# Fitting a nanobody to ribosomal protein bS6

How does a binder cover a surface where greasy and charged side chains lie side by side? On bacterial small ribosomal subunit protein bS6, the site spans β-strands and a loop, with aliphatic and aromatic groups interspersed with arginines and a glutamate. Burying hydrocarbon is generally favorable, but stripping water from a charge is costly unless a partner replaces it.

Target sequence: MAENGRHEYELVYILHPDMDEEGILALNERLGQIVQEQQGEVTTTELWGRRTLAYPIQKHFEGHYVLHRFLLPPEATGEIDRFLRLNENVLRHLMLRLDK

Starting nanobody: EVQLQESGGGLVQAGGSLRLSCAASGRTGRLLYTGWFRQAPGKEREFVAEITINGRQMYYADSVKGRFTISRDNAKNTVYLQMNSLKPEDTAVYYCAAELLTPDATVYWGQGTQVTVSS

A model of the two together, with the target as the first chain:
């Protein structure tokens, strides 16, 4: 059952290896602002660090993995998806709904 | 533990088609993506295609775009690679791989299935 019309989501994204820590944190903060603007709430942020990819993405052999969990109205997931798709430093992302 | 089992390889004439399957068993609910890689004799293993566990994002190597299609059936925990317009250059052992959603990014590999495209 949704909480206040919100569902729990888990988002993983992989960032361009040349991003520095300041850039990564700024992107994380901007994403948190968008979630909040869409009436959501970020509940978890985990920086999994720079990792060697099993295969190159856009010719990059490494990337920075970030995990978020958040509550978000389901109609707002498109805005999160769009933000990540339009950011050239985001190599890959995956959003999954956790609650049933 | 995740176990991956490929099937569907074989010998086919140029211009033909094959469909590869990758059946996953074990703790499959934490996968990020499942993909296909291939390795020809004397060459490095190369990326072919991948699909996210939610089935909404698919990525392809430039060499196979327009000819290969990846898809998944979550009820069967199976990922498919439909290979059309096959060329002799597609000859390789095809491996299925899946990455777990974990901090160490554990990747599981199948045993591989041979695809041979004759001219």
């Amino acid at each position: 059952m949704a909480e206040n019309g919100r569902h729990e989501y888990e988002l993983v994204y992989i960032l361009h290896p040349d991003m520095d820590e300041e850039g990564i944190l700024a992107l994380n903060e901007r994403l948190g602002q968008i979630v909040q603007e869409q009436q959501g709430e970020v509940t978890t942020t985990e920086l999994w660090g720079r990792r060697t990819l099993a295969y190159p993405i856009q010719k990059h052999f490494e990337g920075h993995y970030v995990l978020h969990r958040f509550l978000l109205p389901p109609e707002a997931t498109g805005e999160i998806d769009r933000f990540l798709r339009l950011n050239e430093n985001v190599l890959r992302h995956l959003m999954l709904r956790l609650d049933k | 533990e995740v176990q991956l089992q490929e099937s569907g390889g074989g010998l086919v004439q140029a211009g033909g088609s094959l469909r590869l399957s990758c059946a996953a068993s074990g703790r499959t609910g934490r996968l990020l993506y499942t993909g296909w890689f291939r390795q020809a004799p004397g060459k490095e293993r190369e990326f072919v295609a991948e699909i996210t566990i939610n089935g909404r994002q698919m990525y392809y190597a430039d060499s196979v775009k327009g000819r290969f299609t990846i898809s998944r059936d979550n009820a069967k925990n199976t990922v498919y690679l439909q290979m059309n317009s096959l060329k002799p250059e597609d000859t390789a052992v095809y491996y299925c791989a899946a990455e777990l959603l974990t901090p160490d990014a554990t990747v599981y590999w199948g045993q591989g299935t041979q695809v041979t495209v004759s001219s």

All structures and binding outcomes here are computational predictions, not measurements. Numbering runs sequentially along each chain rather than by an antibody scheme. Target residues are labelled as such, and all others belong to the nanobody, whose binding loops are CDR1, CDR2 and CDR3. Each mutant is built from and compared with the working design, the best so far.

## 1. Q57D

With Q57D, predicted binding is essentially unchanged. Gln57 in CDR2 rests against target His93 and hydrogen-bonds to its backbone, whereas Asp57 forms a salt bridge with target Arg85. One polar interaction seems to pay for the other, and the starting design stays.

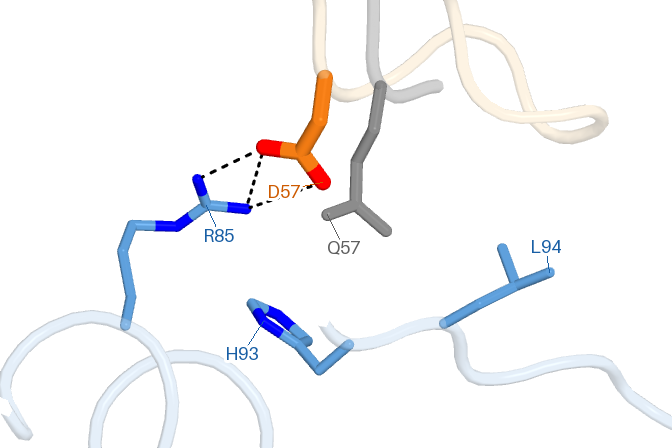
Q57D near target Arg85 and His93, with the old side chain gray, the new one orange and target residues blue. Each close-up shows one of several predicted models, with close polar atoms joined by dashes; some don't hold up in repeat predictions, and the text doesn't count them.

## 2. Y33W

Y33W is predicted to boost binding. Tyr33 in CDR1 lies against target Arg92, while Trp33 meets Ala54 in the target's loop. The larger indole ring plausibly buries more surface. Trp33 enters the working design.

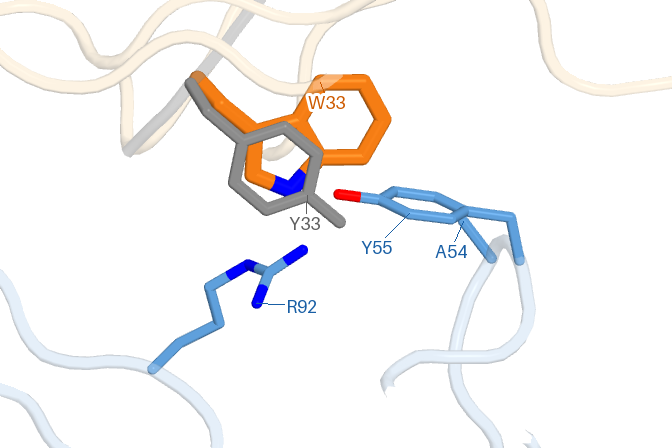
Y33W with target Ala54, Tyr55 and Arg92.

## 3. Y59K

Y59K is expected to reduce affinity. The ring of Tyr59 in CDR2 leans on target Arg92, a common pairing of aromatic and cation. Lysine instead puts a positive charge beside that arginine, and repulsion probably outweighs a new contact between Trp33 and the same residue. Tyr59 stays.

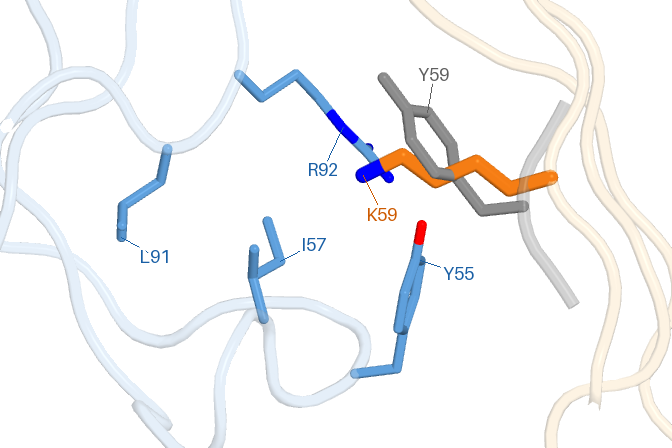
Y59K with target Tyr55, Ile57 and Arg92.

## 4. Y59W and P103E

Computed binding goes down with Y59W and P103E. Trp59 still meets target Arg92, and Glu103 in CDR3 still meets target Trp48. Other contacts come and go, with Trp33 leaving target Ala54 and Phe47 leaving target Tyr55. No clear cause emerges, and neither mutation is kept.

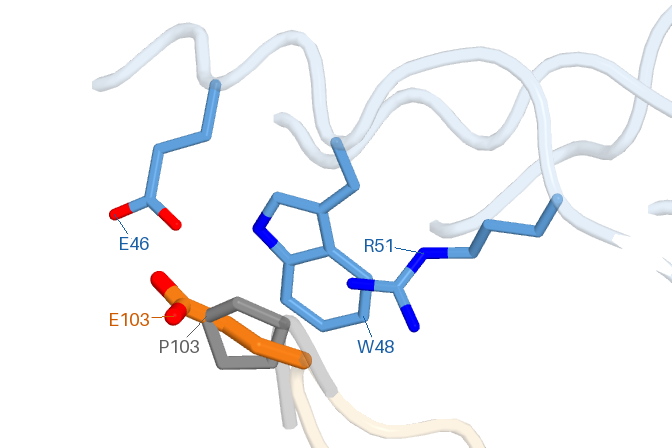
P103E with target Glu46, Trp48 and Arg51.

## 5. E99L and P103S

E99L with P103S is predicted to diminish binding sharply. In the working design, Glu99 hydrogen-bonds to target Tyr65 and Pro103 sits against target Trp48. The mutant cannot be placed reliably, so its contacts are unknown. Losing proline may loosen CDR3, but either mutation could be responsible.

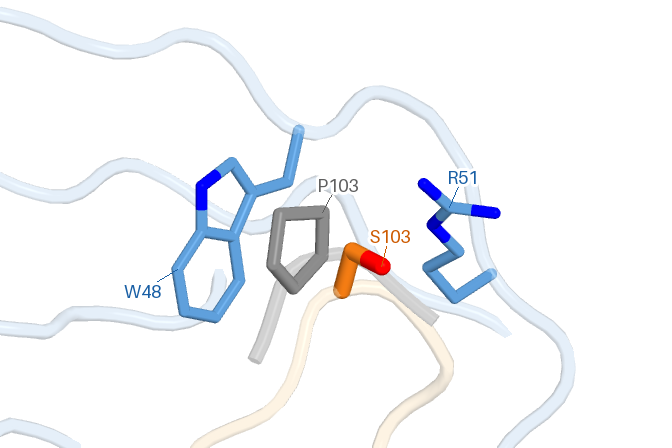
P103S with target Trp48 and Arg51.

## 6. R30Y

Predicted binding is greatly reduced by R30Y. Arg30 in CDR1 forms a salt bridge with target Glu10, although it also lies near target Arg69. Neutral tyrosine cannot supply that bridge, and no dependable binding geometry emerges. The attraction apparently matters more than the nearby repulsion.

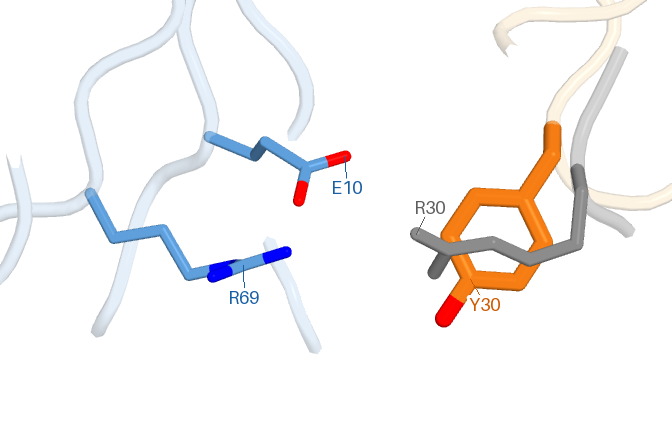
R30Y with target Glu10 and Arg69.

## 7. Q57D and A105I

Q57D with A105I leaves predicted binding about level. Asp57 again exchanges target His93 for target Arg85. Ala105 only grazes target Arg51, while Ile105 reaches target Trp48 and Tyr65. Losses elsewhere, including the backbone hydrogen bond from Thr102 to target Arg51, may cancel that gain. Neither mutation is adopted.

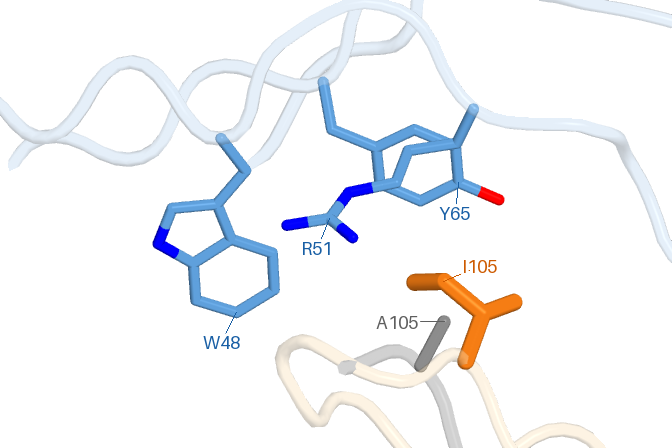
A105I with target Trp48, Arg51 and Tyr65.

## 8. E99L, A105I and V107G

Together, E99L, A105I and V107G are expected to enhance affinity greatly. Position 99 gives up its hydrogen bond to target Tyr65, and leucine nestles against target Ala54, Tyr55 and Ile57. Ile105 has no lasting partner, and Gly107 brushes target Ala54 where valine made no stable contact. The nanobody shifts, taking Trp33 from target Ala54 to target Ile14, Arg92 and His93.

Replacing a carboxylate with hydrocarbon plausibly suits this nonpolar loop, and glycine may allow the shift. However, E99L also appears in mutant 5, so the credit belongs to the combination. All three join the working design.

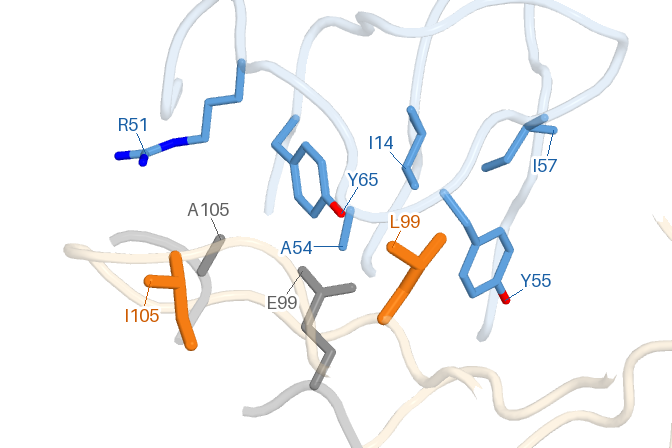
E99L and A105I with target Arg51, Ala54, Tyr55, Ile57 and Tyr65.

## 9. T34F, A98P and L100E

With T34F, A98P and L100E, computed binding goes down steeply. The original residues only skim target Ala54, Tyr55 and Tyr65, and the mutant has no trustworthy placement. Added bulk, a constrained backbone or a new charge might disturb the neighboring Trp33 and Leu99.

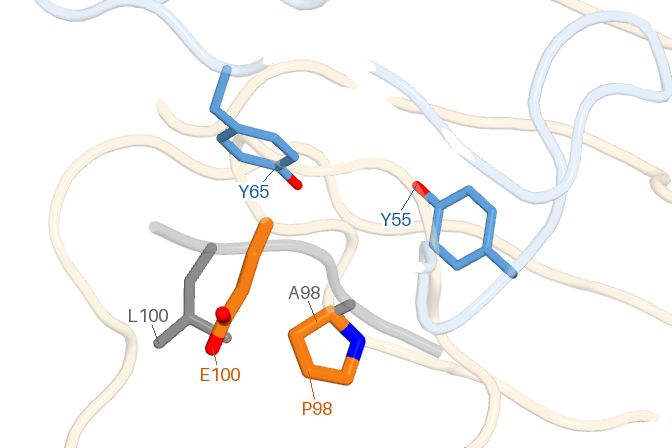
A98P and L100E laid onto the earlier design's pose, with target Tyr55 and Tyr65.

## 10. R30N, L32F and Y59N

R30N, L32F and Y59N are predicted to diminish binding strongly. Asn30 loses the salt bridge to target Glu10, and Asn59 scarcely reaches target Arg92. Phe32 keeps leucine's contacts with target Val12 and Leu94 and adds target Leu96. The two losses probably dominate, consistent with mutants 3 and 6.

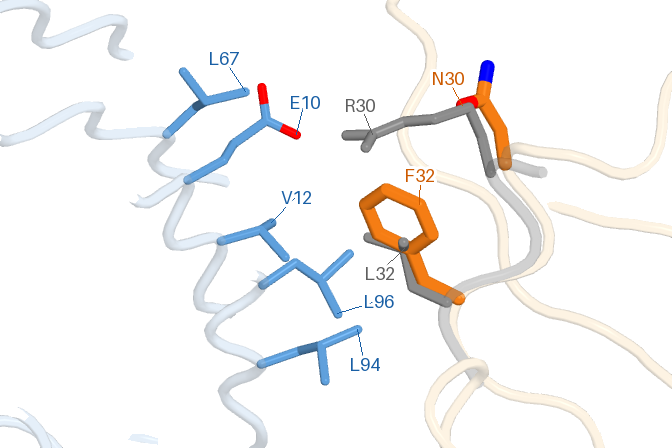
L32F and R30N with target Glu10, Val12, Leu94 and Leu96.

## 11. P103R, T106V and Y108P

Predicted binding is much reduced by P103R, T106V and Y108P. Arg103 retains proline's contacts and adds a salt bridge to target Glu46. Val106 touches target Leu53 and Ala54 but loses threonine's hydrogen bonds to the backbone of target Thr52 and Ala54. Pro108 loses tyrosine's faint contact with target Ala54. Valine resembles threonine without its hydroxyl, making that group a suspect, though proline could also distort CDR3.

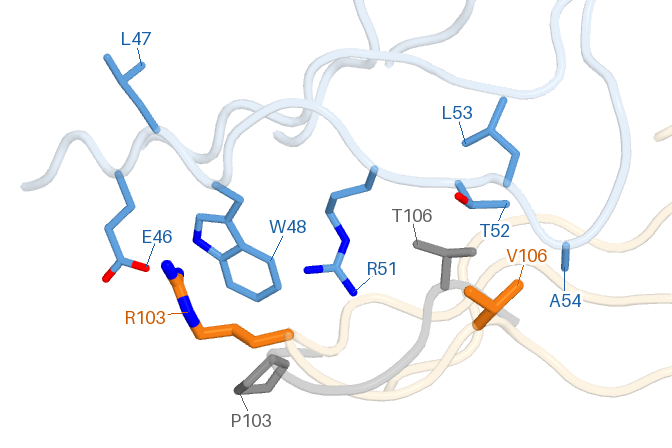
T106V and P103R with target Glu46, Trp48, Thr52 and Ala54.

## 12. W33F and T106K

W33F with T106K is expected to reduce affinity. Phe33 keeps target Arg92 and Leu94 but loses target Ile14 and His93. Lys106 finds no stable partner in place of threonine's hydrogen bonds, and Leu99 leaves target Ile57. New contacts from Gln57 and Ile105 apparently fail to compensate.

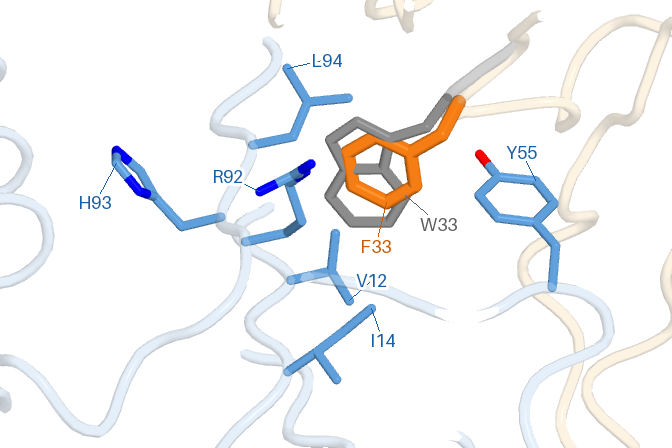
W33F with target Ile14, Arg92, His93 and Leu94.

## 13. N54Y, Y59E and L99V

N54Y, Y59E and L99V send computed binding far down. The original residues contact target Leu96, target Arg92 and the target's loop, respectively. Valine may be too short for that loop, but without a reliable model of the complex the cause remains open.

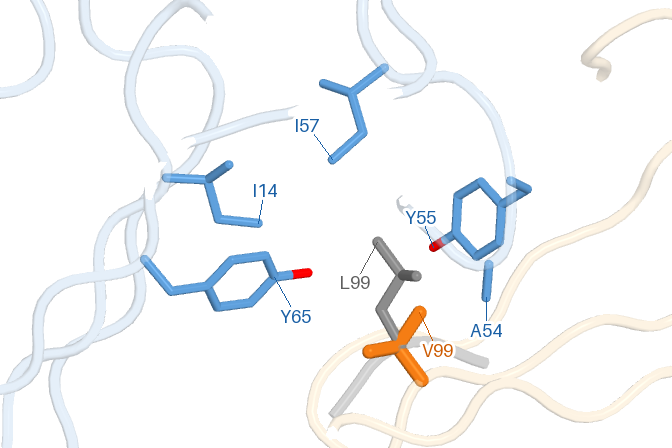
L99V with target Ala54, Tyr55 and Ile57.

## 14. L99I, L100I and T106I

L99I, L100I and T106I are predicted to diminish binding severely. Ile99 no longer reaches target Ile57, Ile100 loses a marginal contact with target Tyr65, and Ile106 forfeits the hydrogen bonds to the target's backbone. Leu101 and Pro103 also lose packing. Hydrophobicity alone seems a poor substitute for shape and hydrogen bonding.

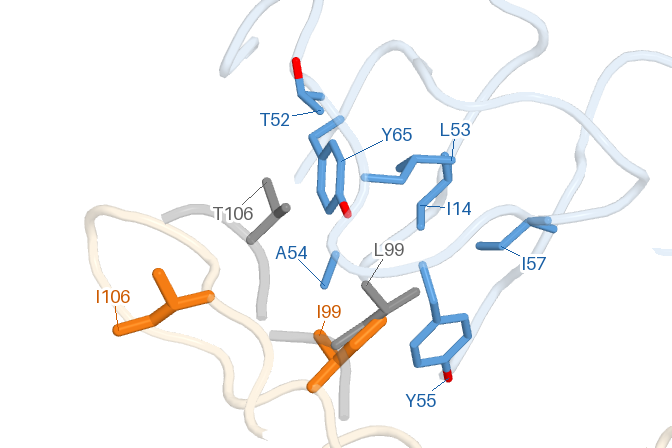
L99I and T106I with target Thr52, Ala54, Tyr55 and Ile57.

## 15. I53L and A98V

With I53L and A98V, predicted binding is improved. Ile53 rests on target Leu96, whereas the nanobody's new Leu53 only grazes target Leu94 and Leu96. Position 98 remains in slight contact with target Ala54 and Tyr55. These contacts do not explain the gain. Both mutations enter the working design.

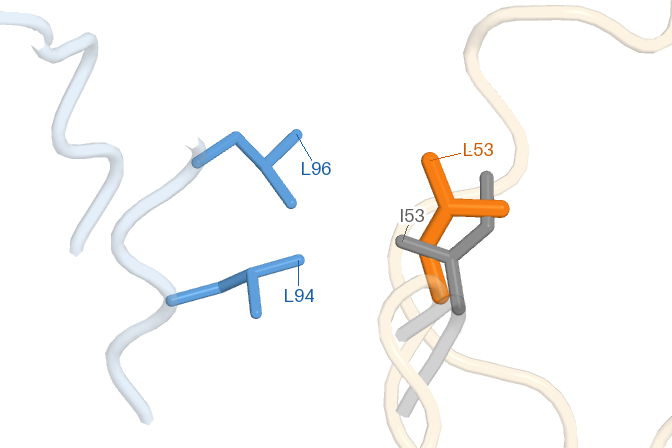
I53L with target Leu94 and Leu96.

## 16. G35Y and L101V

G35Y with L101V is expected to reduce affinity greatly. Leu101 spans target Val12, Trp48, Tyr65 and Leu67, while valine loses the tyrosine and leucine. Gly35 lies at the edge of target Tyr55, but Tyr35 meets target Phe61. The nanobody shifts, and Trp33 leaves target Ile14. Both added bulk and shortened reach could contribute.

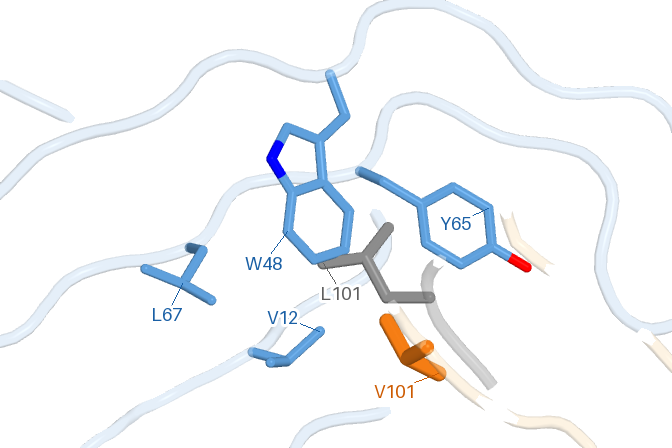
L101V with target Val12, Trp48, Tyr65 and Leu67.

## 17. L32K and G107M

Computed binding goes down sharply with L32K and G107M. Lys32 largely abandons leucine's partners, target Val12 and Leu94, which offer nothing to a charge. In a shifted pose, Met107 occupies target Ala54 and Tyr55 while Leu99 loses both, suggesting that the two side chains compete for one surface.

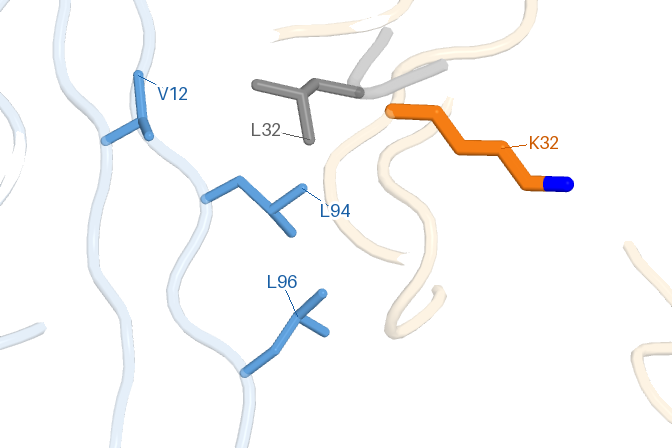
L32K with target Val12, Leu94 and Leu96.

## 18. W33F

W33F alone is predicted to diminish binding. Phe33 retains tryptophan's partners, target Ile14, Arg92, His93 and Leu94, so no missing contact explains the result. The smaller ring may cover them less fully, which agrees with mutants 2 and 12.

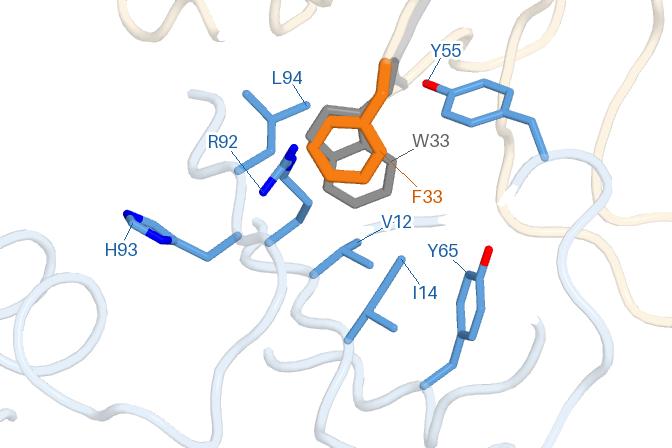
W33F among target Ile14, Arg92, His93 and Leu94.

## 19. L101Y and T106A

With L101Y and T106A, predicted binding is greatly reduced. Tyr101 keeps leucine's partners, adds target Val66 and hydrogen-bonds to target Trp48. Ala106 touches target Ala54 but loses threonine's backbone hydrogen bonds and its packing against target Arg51 and Tyr65. The missing hydroxyl is again a plausible cause, although tyrosine might also crowd its site.

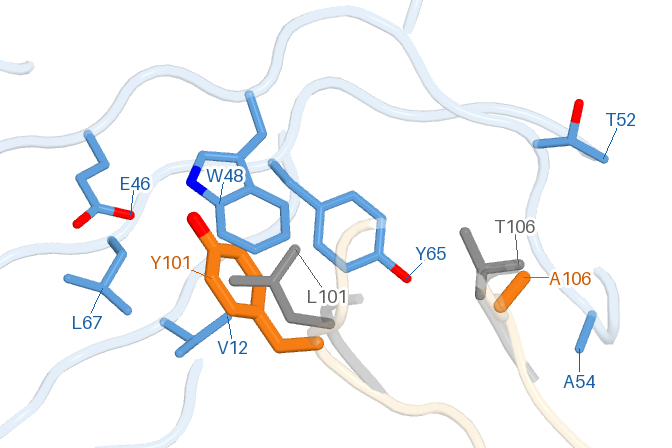
L101Y and T106A with target Val12, Trp48, Thr52, Ala54 and Tyr65.

## What this target wants

The best design is mutant 15, carrying Y33W, I53L, A98V, E99L, A105I and V107G. Its predicted binding is far better than the starting nanobody's, and its interface is modelled with confidence.

Final sequence: EVQLQESGGGLVQAGGSLRLSCAASGRTGRLLWTGWFRQAPGKEREFVAEITLNGRQMYYADSVKGRFTISRDNAKNTVYLQMNSLKPEDTAVYYCAVLLLTPDITGYWGQGTQVTVSS

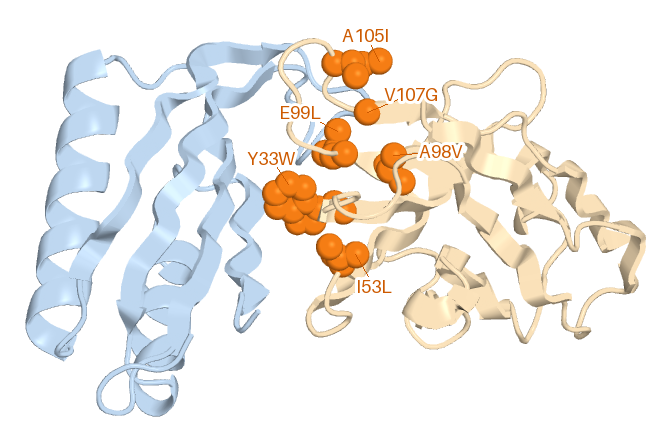
The whole final complex, with the target pale blue, the nanobody pale orange and side chains that differ from the start as orange spheres.

The predictions favor nonpolar packing supported by well-placed polar groups. Single mutations give the clearest evidence: arginine at 30 to pair with target Glu10, tryptophan at 33 to cover the strands, and tyrosine at 59 against target Arg92. Glu50 also engages target Arg92 and Tyr55, but is never varied.

Combined mutations suggest, less firmly, leucines at 32 and 101 for the hydrophobic strand surface, and leucine at 99 for the target's loop, with glycine at 107 leaving room. They also favor threonine at 106, which hydrogen-bonds to the target's backbone. Every mutant that replaces it has lower computed binding, though none changes it alone.

The predictions argue against a positive charge beside target Arg92, a charge on the hydrophobic patch, a smaller ring at 33, and new prolines in CDR3. They also discourage trading established interactions for new ones, since several mutants gain contacts yet are expected to bind less well.